The target is a DUF2922 family protein from Bacillota: MAKRLVMTFVTAQGTNTSLSLDEPKEGLTEAEVRTVMQSIITQNVFNTTKGDLAEIKSAEIITTTEEILI

The starting binder is an antibody Fv: VH: QVQLVQSGAEVKKPGASVKVSCKASGYTSTDYEDHWVRQAPGQGLEWIGYILPILLFKYYNQKFKNRVTMTRDTSTSTAYMELSRLRSEDTAVYYCARLEIDENAPVYYFDIWGQGTTLTVSS VL: DIQMTQSPSSLSASVGDRVTITCKASQSLNNGKPKKMNWYQQKPGKAPKLLIYAVSNLGSGVPSRFSGSGSGTDFTLTISPVQAEDFATYYCQQGKLFPLTFGAGTKLELK

This is the structural model for those sequences.
């Protein structure tokens, strides 16, 4: 199974944008994710057409599985 | 002393991979970002990407996105950069550098650099 | 990407001279409070060394004969007076947006 952490932010213009991390560690906690997301906001170095990343909106782990039929 | 010590010079053939190490000492390496920069012979400096200690979040210059992997071993305070599918134009000196963040005026600058690792890619 | 145009590409000077090196960004670096221009010195066979951060702040152990200034898109590094140990290549670097980018360099040579 492939796992991806998707971190969604609200921009200064009020729209959403996301950054992701492939194969996050097991046992990922909300506190760890919030710390990274806040650090990304503070660094303010990611180029976005919708303004600076301003607020944490959400984070989720997306798990993808494949069932091979042929 | 605060320092970054890199692995030794490498000679590779086209199509191979290289993995360069960067060991931090004299400071709390989990308080800093690990960045990688390269310099082709007689050329300027080119930023490759970085890795954060927390969650090992990483972000790469789009030019290298499909060929570079950055990892970190927190227990040894060592960062790694692996570049795959090497070409002759990957011949360069590869540097690791740490970034200091001023909480009142966050500015991206590299205060300490490793000594560099020379990579030669030739047939 | 923010392109950094550095000039001149090289210059010759004598010990005791005043030298000015310029760097122009393709977009303003002073958007907001942080000043996001840095300068590095590099000698042959050595890693770059931080010289100036945040436009005008001296790096650790950097002598006061080095100074930086500028705002918006236009920045300068001044060396006065030039000393024998200052013959090197100098790079500007923007720290505003990824990918971080450097000027092409200015080689300062002994006349």
């Amino acid at each position: 199974m492939a796992k991806r952490l998707v971190m969604t932010f609200v921009t200064a213009q009020g729209t959403n944008t996301s950054l992701s991390l492939d194969e996050p560690k097991e046992g990922l906690t909300e506190a760890e994710v919030r710390t990274v997301m806040q650090s990304i906001i503070t660094q303010n170095v990611f180029n976005t057409t919708k303004g600076d990343l301003a607020e944490i909106k959400s984070a989720e782990i997306i798990t993808t599985t494949e069932e091979i039929l042929i | 002393q605060v320092q970054l010590v890199q692995s030794g010079a490498e000679v590779k053939k086209p199509g191979a991979s290289v993995k360069v190490s960067c060991k931090a000492s004299g400071y709390t390496s989990t308080d800093y970002e690990d960045h990688w920069v390269r310099q082709a012979p007689g050329q300027g400096l080119e930023w490759i990407g970085y890795i954060l200690p927390i969650l090992l979040f990483k972000y790469y210059n789009q030019k290298f996105k499909n060929r570079v992997t950055m990892t970190r071993d927190t227990s040894t305070s060592t960062a790694y950069m692996e570049l795959s599918r090497l070409r002759s134009e990957d011949t360069a000196v590869y540097y690791c550098a740490r970034l200091e963040i001023d909480e009142n005026a966050p500015v991206y600058y590299f205060d300490i650099w490793g000594q560099g690792t020379t990579l030669t890619v030739s047939s | 990407d923010i392109q950094m145009t550095q000039s001149p590409s090289s210059l010759s000077a004598s010990v005791g001279d005043r030298v000015t090196i310029t760097c122009k960004a393709s977009q303003s670096l002073n958007n907001g409070k942080p000043k996001k221009m840095n300068w590095y010195q590099q000698k042959p066979g050595k890693a770059p060394k931080l010289l100036i951060y945040a436009v005008s702040n001296l790096g650790s152990g950097v002598p006061s004969r080095f100074s930086g200034s500028g705002s918006g898109t236009d920045f300068t590094l001044t060396i006065s007076p030039v000393q024998a140990e200052d013959f090197a290549t100098y790079y500007c670097q923007q720290g505003k947006l990824f990918p971080l980018t450097f000027g092409a360099g200015t080689k300062l040579e002994l006349k």

The site combines a target helix (E32 to Q43), the loop after it (N44 to N47, plus D52), and nearby residues including M7, L19, L21 and L28. At the start, heavy-chain CDR-H2 sits against the helix and neighbouring hydrophobic residues, while light-chain CDR-L3 lies along the loop. Numbering is sequential along each chain, not a standard antibody scheme. All structures and binding effects here are computed, not measured in a lab. Each mutant is built on and compared with the best design so far, called the template.

## Mutant 1

The changes are heavy-chain E to Q at position 33 and Y to D at 50, plus light-chain F to E at 98. So here's the deal: predicted binding is far worse. In the template, heavy-chain E33 hydrogen-bonds to target Q43, heavy-chain Y50 grazes Q43 and F46, and light-chain F98 rests against target V45 and F46. The mutant has no reliable pose. Putting acids beside hydrophobic residues is plausibly costly, but no single change can be blamed.

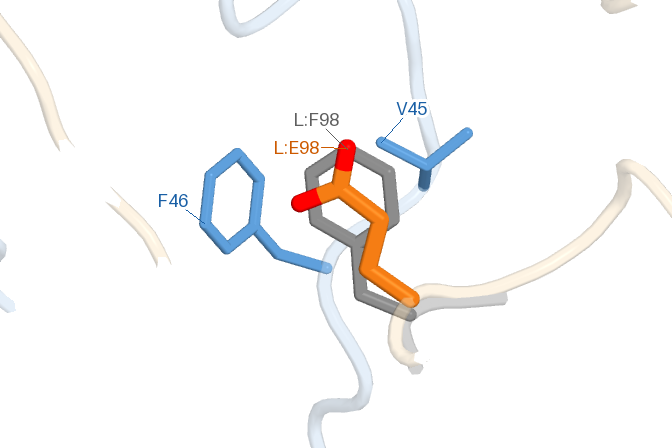
Light-chain F to E at 98, overlaid on the earlier pose, with the old side chain gray, the new one orange, and target V45 and F46 blue. In every panel, a dashed line is a polar contact in that particular model; a bond that most other predictions lack is treated as absent in the text.

## Mutant 2

As far as predicted binding goes, heavy-chain E to Y at position 33 is highly detrimental. The glutamate hydrogen-bonds to target Q43, and with tyrosine the binder cannot be placed with confidence. The larger ring may fit poorly in this template.

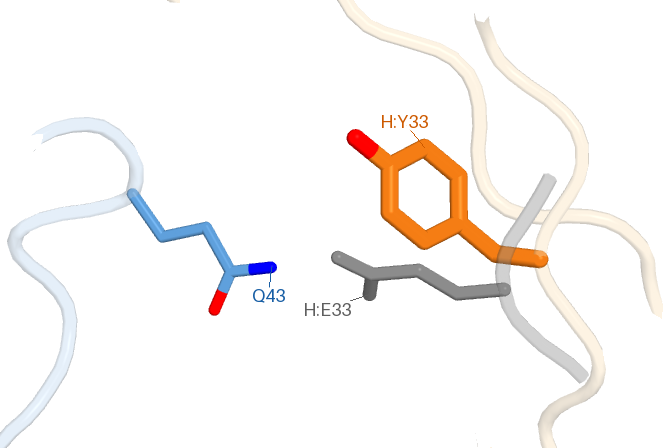
Heavy-chain E to Y at 33, overlaid on the earlier pose beside target Q43.

## Mutant 3

With heavy-chain D to Q at position 102, predicted binding improves. Neither residue holds a steady target contact from this CDR-H3 position. Elsewhere, heavy-chain Y50 settles against target Q43 and heavy-chain Y59 against target L19, while heavy-chain E33 and Y108 lose their hydrogen bonds to Q43. The contacts don't clearly explain the gain. This becomes the template.

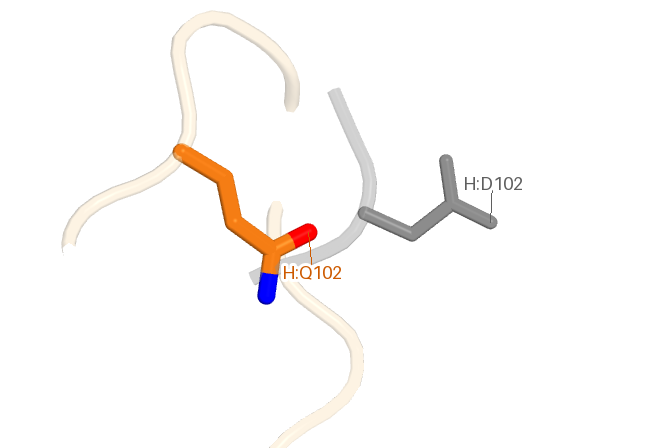
Heavy-chain D to Q at 102, with the old binder overlaid on the new pose and no target residue close enough to draw.

## Mutant 4

The changes are heavy-chain I to H at position 54 and L to Y at 55, plus light-chain F to M at 98. Against the template, they are predicted to make a far poorer binder. Heavy-chain I54 and L55 cover target L28, E32, T35 and V36, and light-chain F98 covers V45 and F46. No dependable pose emerges afterwards. Polar rings may suit the helix face less well than aliphatic side chains, though the methionine could also be responsible.

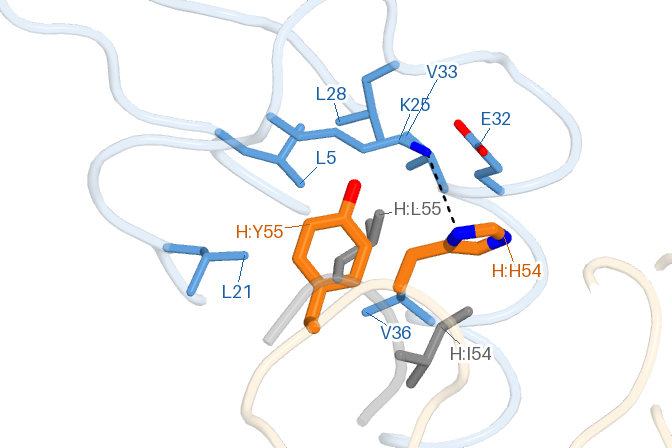
Heavy-chain L to Y at 55 and I to H at 54, near target L21, L28, E32 and V36.

## Mutant 5

Here heavy-chain Y goes to H at position 50 and F to I at 57. The upshot is much worse predicted binding. In the template, heavy-chain Y50 hydrogen-bonds to target Q43, and heavy-chain F57 nestles among target M7, L19, V36 and I40. The mutant's placement is uncertain, but the smaller side chains may leave these surfaces poorly covered.

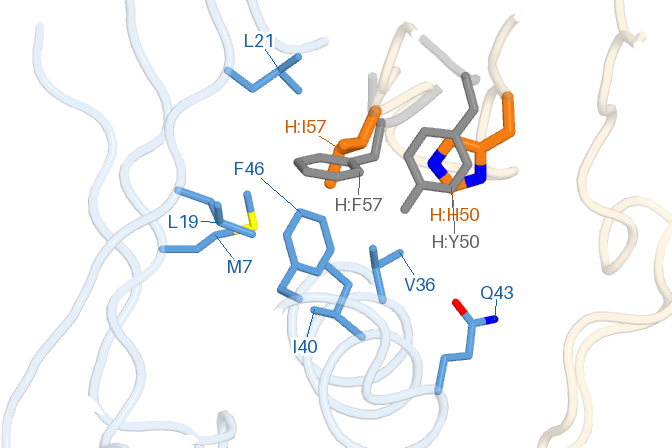
Heavy-chain F to I at 57 and Y to H at 50, near target M7, L19, I40 and Q43.

## Mutant 6

For predicted binding, heavy-chain V to L at position 107 with light-chain G to R at 32 is beneficial. Position 107 has no steady target contact before or after, and the glycine has none either. The arginine reaches from CDR-L1 to form a salt bridge with target D52 and a hydrogen bond to the N44 backbone. That makes it the likelier contributor, though it isn't tested alone. Both changes carry forward.

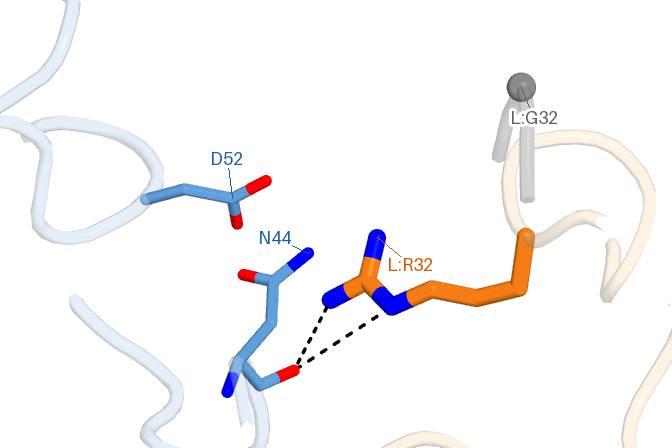
Light-chain G to R at 32 beside target N44 and D52, with the old binder overlaid on the new pose.

## Mutant 7

When heavy-chain E to Y at position 33 is tried on this template, predicted binding suffers badly. The glutamate only brushes target Q43, whereas tyrosine hydrogen-bonds to S39 and Q43. CDR-H2 gains some packing, but heavy-chain Y50 loses its hold on target Q43 and heavy-chain I54 leaves target T35. The new ring may be displacing useful interactions, so extra hydrogen bonds need not mean a net gain.

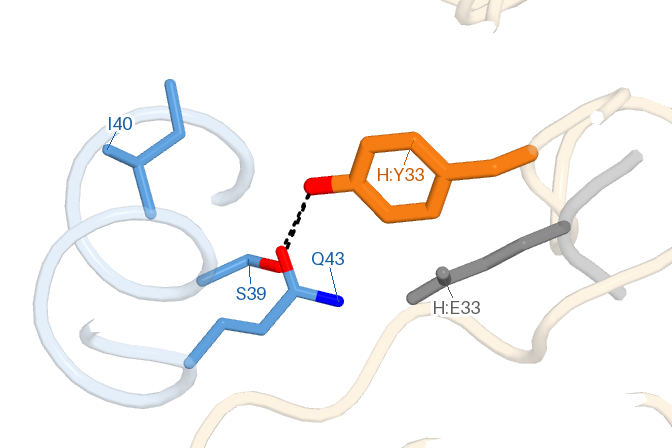
Heavy-chain E to Y at 33, with target S39, I40 and Q43.

## Mutant 8

This one combines heavy-chain I to L at position 101 and N to T at 104 with light-chain F to L at 98. Relative to the template, expect a far poorer binder. The heavy-chain positions have little or no target contact either way. Light-chain L98 keeps the backbone hydrogen bond to target V45 and still touches V45 and F46. Leucine may fill the space less well than a ring, but the contacts don't explain the drop.

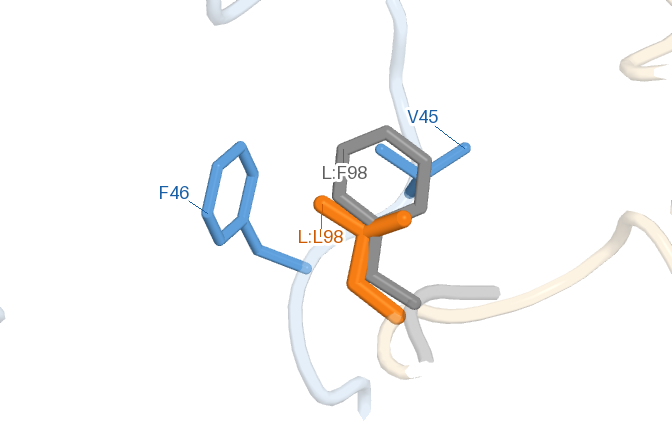
Light-chain F to L at 98, with target V45 and F46.

## Mutant 9

Heavy-chain E goes to P at positions 100 and 103, alongside light-chain F to L at 98. Here's how it comes out: modelled binding is far worse. Leucine again keeps the phenylalanine's contacts, and the prolines, like the glutamates, hardly engage the target. Elsewhere, packing is gained at target T42, but some is lost at V36, Q43 and V45. The prolines may distort CDR-H3, although their effect can't be separated from the leucine's.

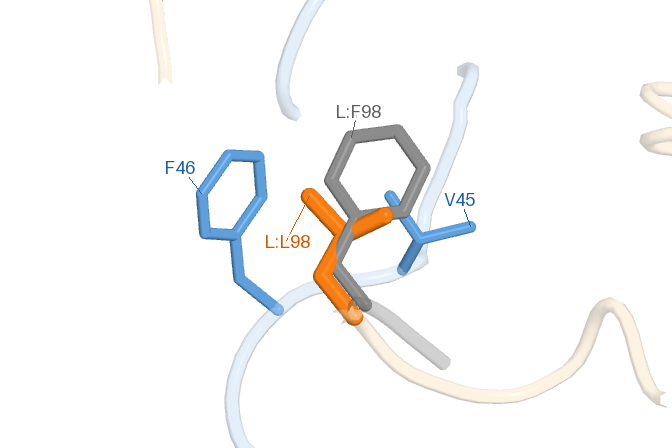
Light-chain F to L at 98, beside target V45 and F46.

## Mutant 10

The changes are all heavy-chain: I to R at position 54, F to S at 57 and Y to R at 108. As far as predicted binding goes, they are severely detrimental. The original residues cover largely hydrophobic target surface: I54 at T35 and V36, F57 around M7, L19 and I40, and Y108 at V45. No trustworthy pose remains. Charged or small polar side chains are probably poor partners for that surface.

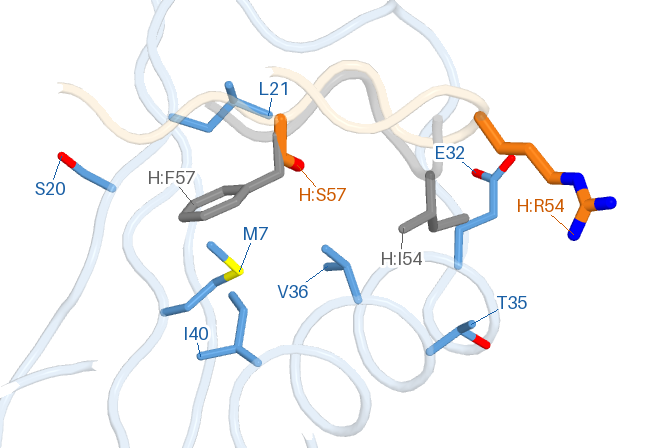
Heavy-chain F to S at 57 and I to R at 54, overlaid on the earlier pose near target M7, T35, V36 and I40.

## Mutant 11

On the matter of light-chain F to Y at position 98, predicted binding suffers greatly. The phenylalanine lies against target V45 and F46 and pairs its backbone with V45, while the tyrosine version has no convincing pose. Only a hydroxyl is added, which suggests that the ring's tip has little room or tolerance for a polar group.

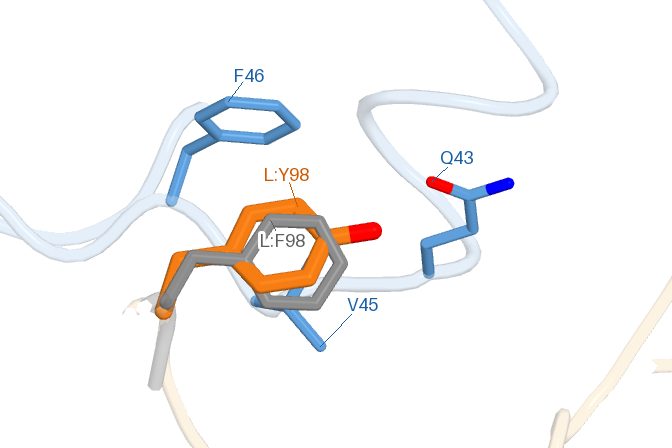
Light-chain F to Y at 98, with target Q43, V45 and F46.

## Mutant 12

The changes are heavy-chain L to I at position 55 and L to G at 56, plus light-chain L to Y at 97. Against the template, they are predicted to make a better binder. Heavy-chain I55 trades target V33 for L21 while keeping L28, E32 and V36, and position 56 only skims L21 either way. Light-chain Y97 adds target F46 to the leucine's contacts with V45 and N47. Better hydrophobic coverage is a plausible reason, though the credit can't be divided. All three carry forward.

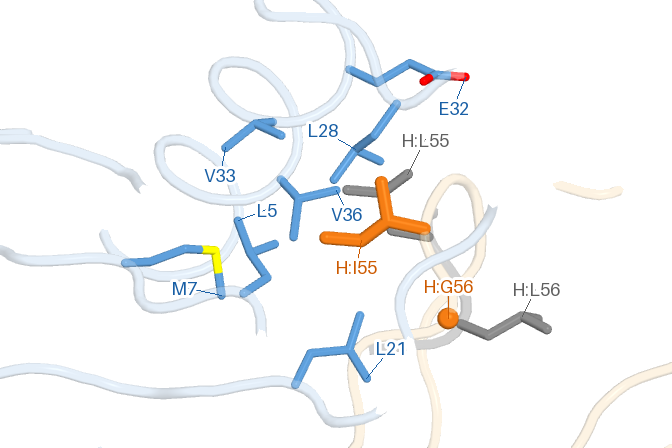
Heavy-chain L to I at 55 and L to G at 56, near target L21, L28, E32, V33 and V36.

## Mutant 13

This mutant has heavy-chain E to Y at position 33 and I to L at 101, plus light-chain K to R at 96. So here's the deal: it is predicted to bind better. Heavy-chain position 33 switches its hydrogen bond from target Q43 to S39, and heavy-chain L101 meets target T35 and S39, where isoleucine has no steady contact. Light-chain R96 turns a glancing contact into a salt bridge with target D52 and a hydrogen bond to the N44 backbone.

Heavy-chain Y50 again loses target Q43. Since the tyrosine change does badly alone on earlier templates, its new surroundings may accommodate it, or the other changes may outweigh its cost. All three join the template.

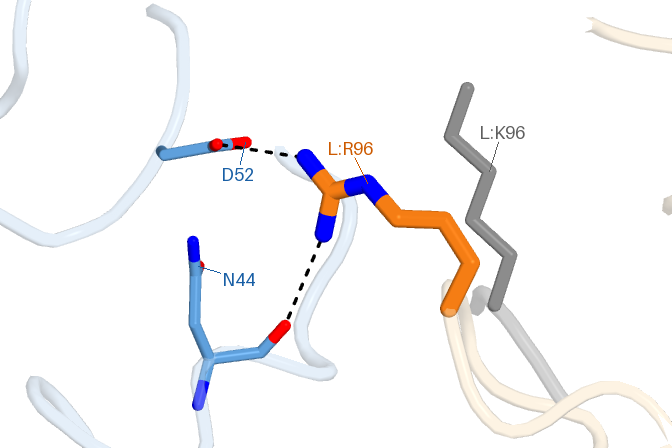
Light-chain K to R at 96, with target N44 and D52.

## Mutant 14

Take heavy-chain I to L at position 54 and Y to F at 108, with light-chain Y to F at 97. For predicted binding, the set is strongly detrimental. Heavy-chain L54 keeps target K25 and E32 but loses T35 and V36, while heavy-chain F108 retains Q43 and V45. Light-chain F97 lacks the hydroxyl to hydrogen-bond with target D52 and also leaves F46. Isoleucine's branching and that hydroxyl may both matter, however conservative the changes look.

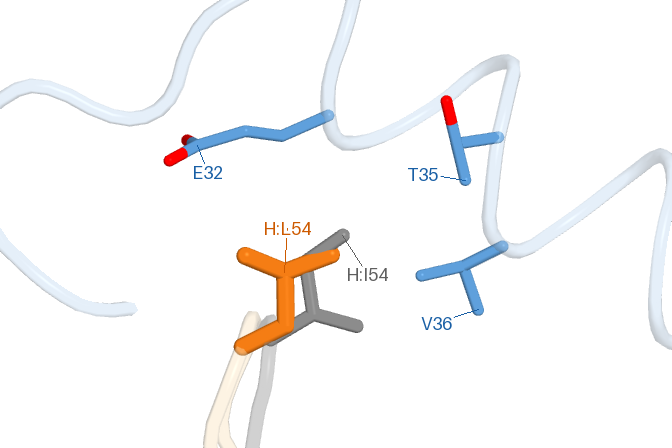
Heavy-chain I to L at 54, with target E32, T35 and V36.

## Mutant 15

With heavy-chain L to W at position 52, Q to S at 102 and A to Q at 105, predicted binding suffers heavily. Tryptophan extends the leucine's contact with target V36 to S39 and I40, but heavy-chain I54 loses target K25, E32 and T35. Serine gives up the backbone hydrogen bond and packing that heavy-chain Q102 now has with target Q43, and position 105 loses a faint contact. The bulky ring may push CDR-H2 out of place.

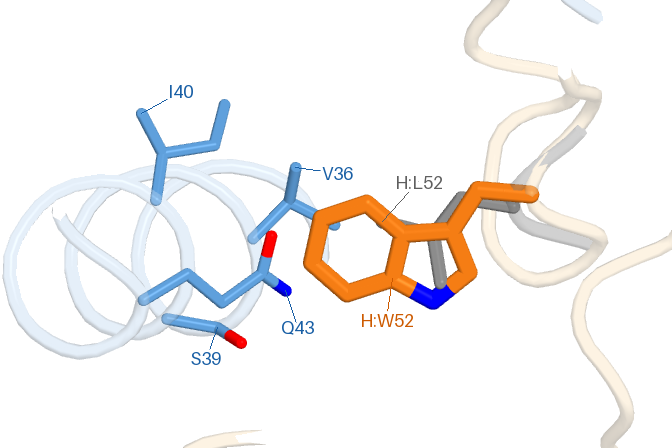
Heavy-chain L to W at 52, with target V36, S39, I40 and Q43.

## Mutant 16

Against the template, light-chain F to T at position 98 is predicted to give a poorer binder. Threonine keeps the backbone hydrogen bond and packing with target V45 but no longer reaches F46. Heavy-chain F57 also loses F46, and light-chain R32 slips off target N44. The phenylalanine ring seems to help organise the interface around F46.

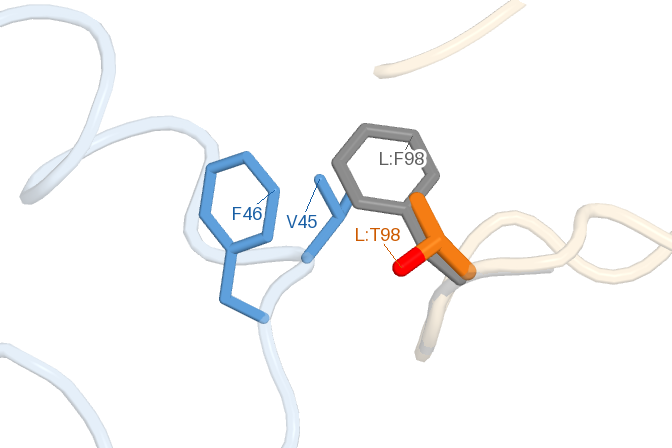
Light-chain F to T at 98, with target V45 and F46.

## Mutant 17

The changes are heavy-chain Q to G at position 102 and light-chain G to S at 95. The upshot is about the same predicted binding. Glycine loses the glutamine's backbone hydrogen bond and packing with target Q43, while light-chain position 95 just grazes target V45 either way. Those Q43 contacts appear dispensable, unless the serine compensates. The template stays as it is.

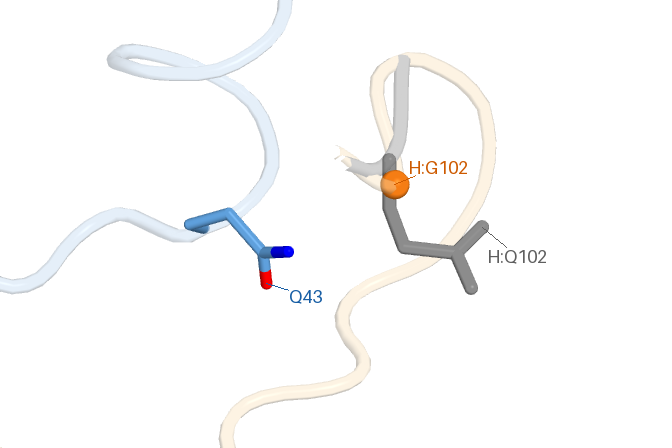
Heavy-chain Q to G at 102, beside target Q43.

## What this target wants

The best design is mutant 13, predicted to bind far better than the start. It carries heavy-chain Y33, I55, G56, L101, Q102 and L107, and light-chain R32, R96 and Y97.

Its sequence is: VH: QVQLVQSGAEVKKPGASVKVSCKASGYTSTDYYDHWVRQAPGQGLEWIGYILPIIGFKYYNQKFKNRVTMTRDTSTSTAYMELSRLRSEDTAVYYCARLELQENAPLYYFDIWGQGTTLTVSS VL: DIQMTQSPSSLSASVGDRVTITCKASQSLNNRKPKKMNWYQQKPGKAPKLLIYAVSNLGSGVPSRFSGSGSGTDFTLTISPVQAEDFATYYCQQGRYFPLTFGAGTKLELK

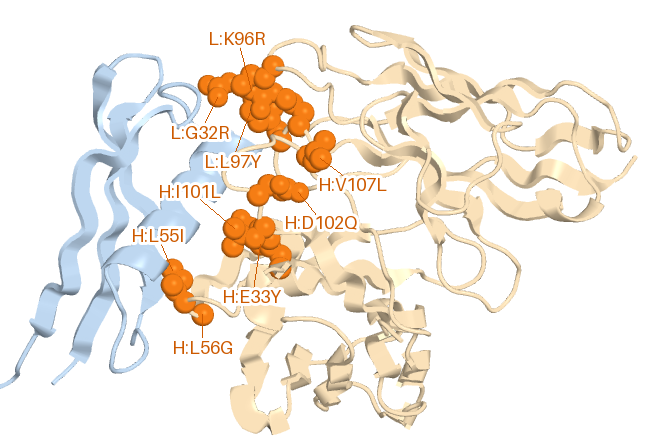
The final complex, with the target pale blue, the binder pale orange, and side chains that differ from the start as orange spheres.

The predictions favor closely fitted hydrophobic side chains in heavy-chain CDR-H2: isoleucines at 54 and 55 around target V36, leucine at 52, and phenylalanine at 57 against target M7, L19 and F46. Along the target's loop they favor light-chain F98, the preference best supported by single changes, with its backbone paired to V45 and its ring against F46. Light-chain tyrosine at 97 and arginines at 32 and 96 supply hydrogen bonds and positive charge around target N44 and D52, although each arrives with other changes. Heavy-chain CDR-H3 holds target T42 and Q43 largely through backbone hydrogen bonds, with its L101 and Y108 adding packing nearby.

The predictions argue against replacing light-chain F98, even with tyrosine. Less directly, they disfavor charges on the hydrophobic patches, a smaller side chain at heavy-chain 57, extra bulk at heavy-chain 52 or 55, and prolines at heavy-chain 100 and 103. Avoid heavy-chain Y33 as a standalone change, since it is favored only in combination.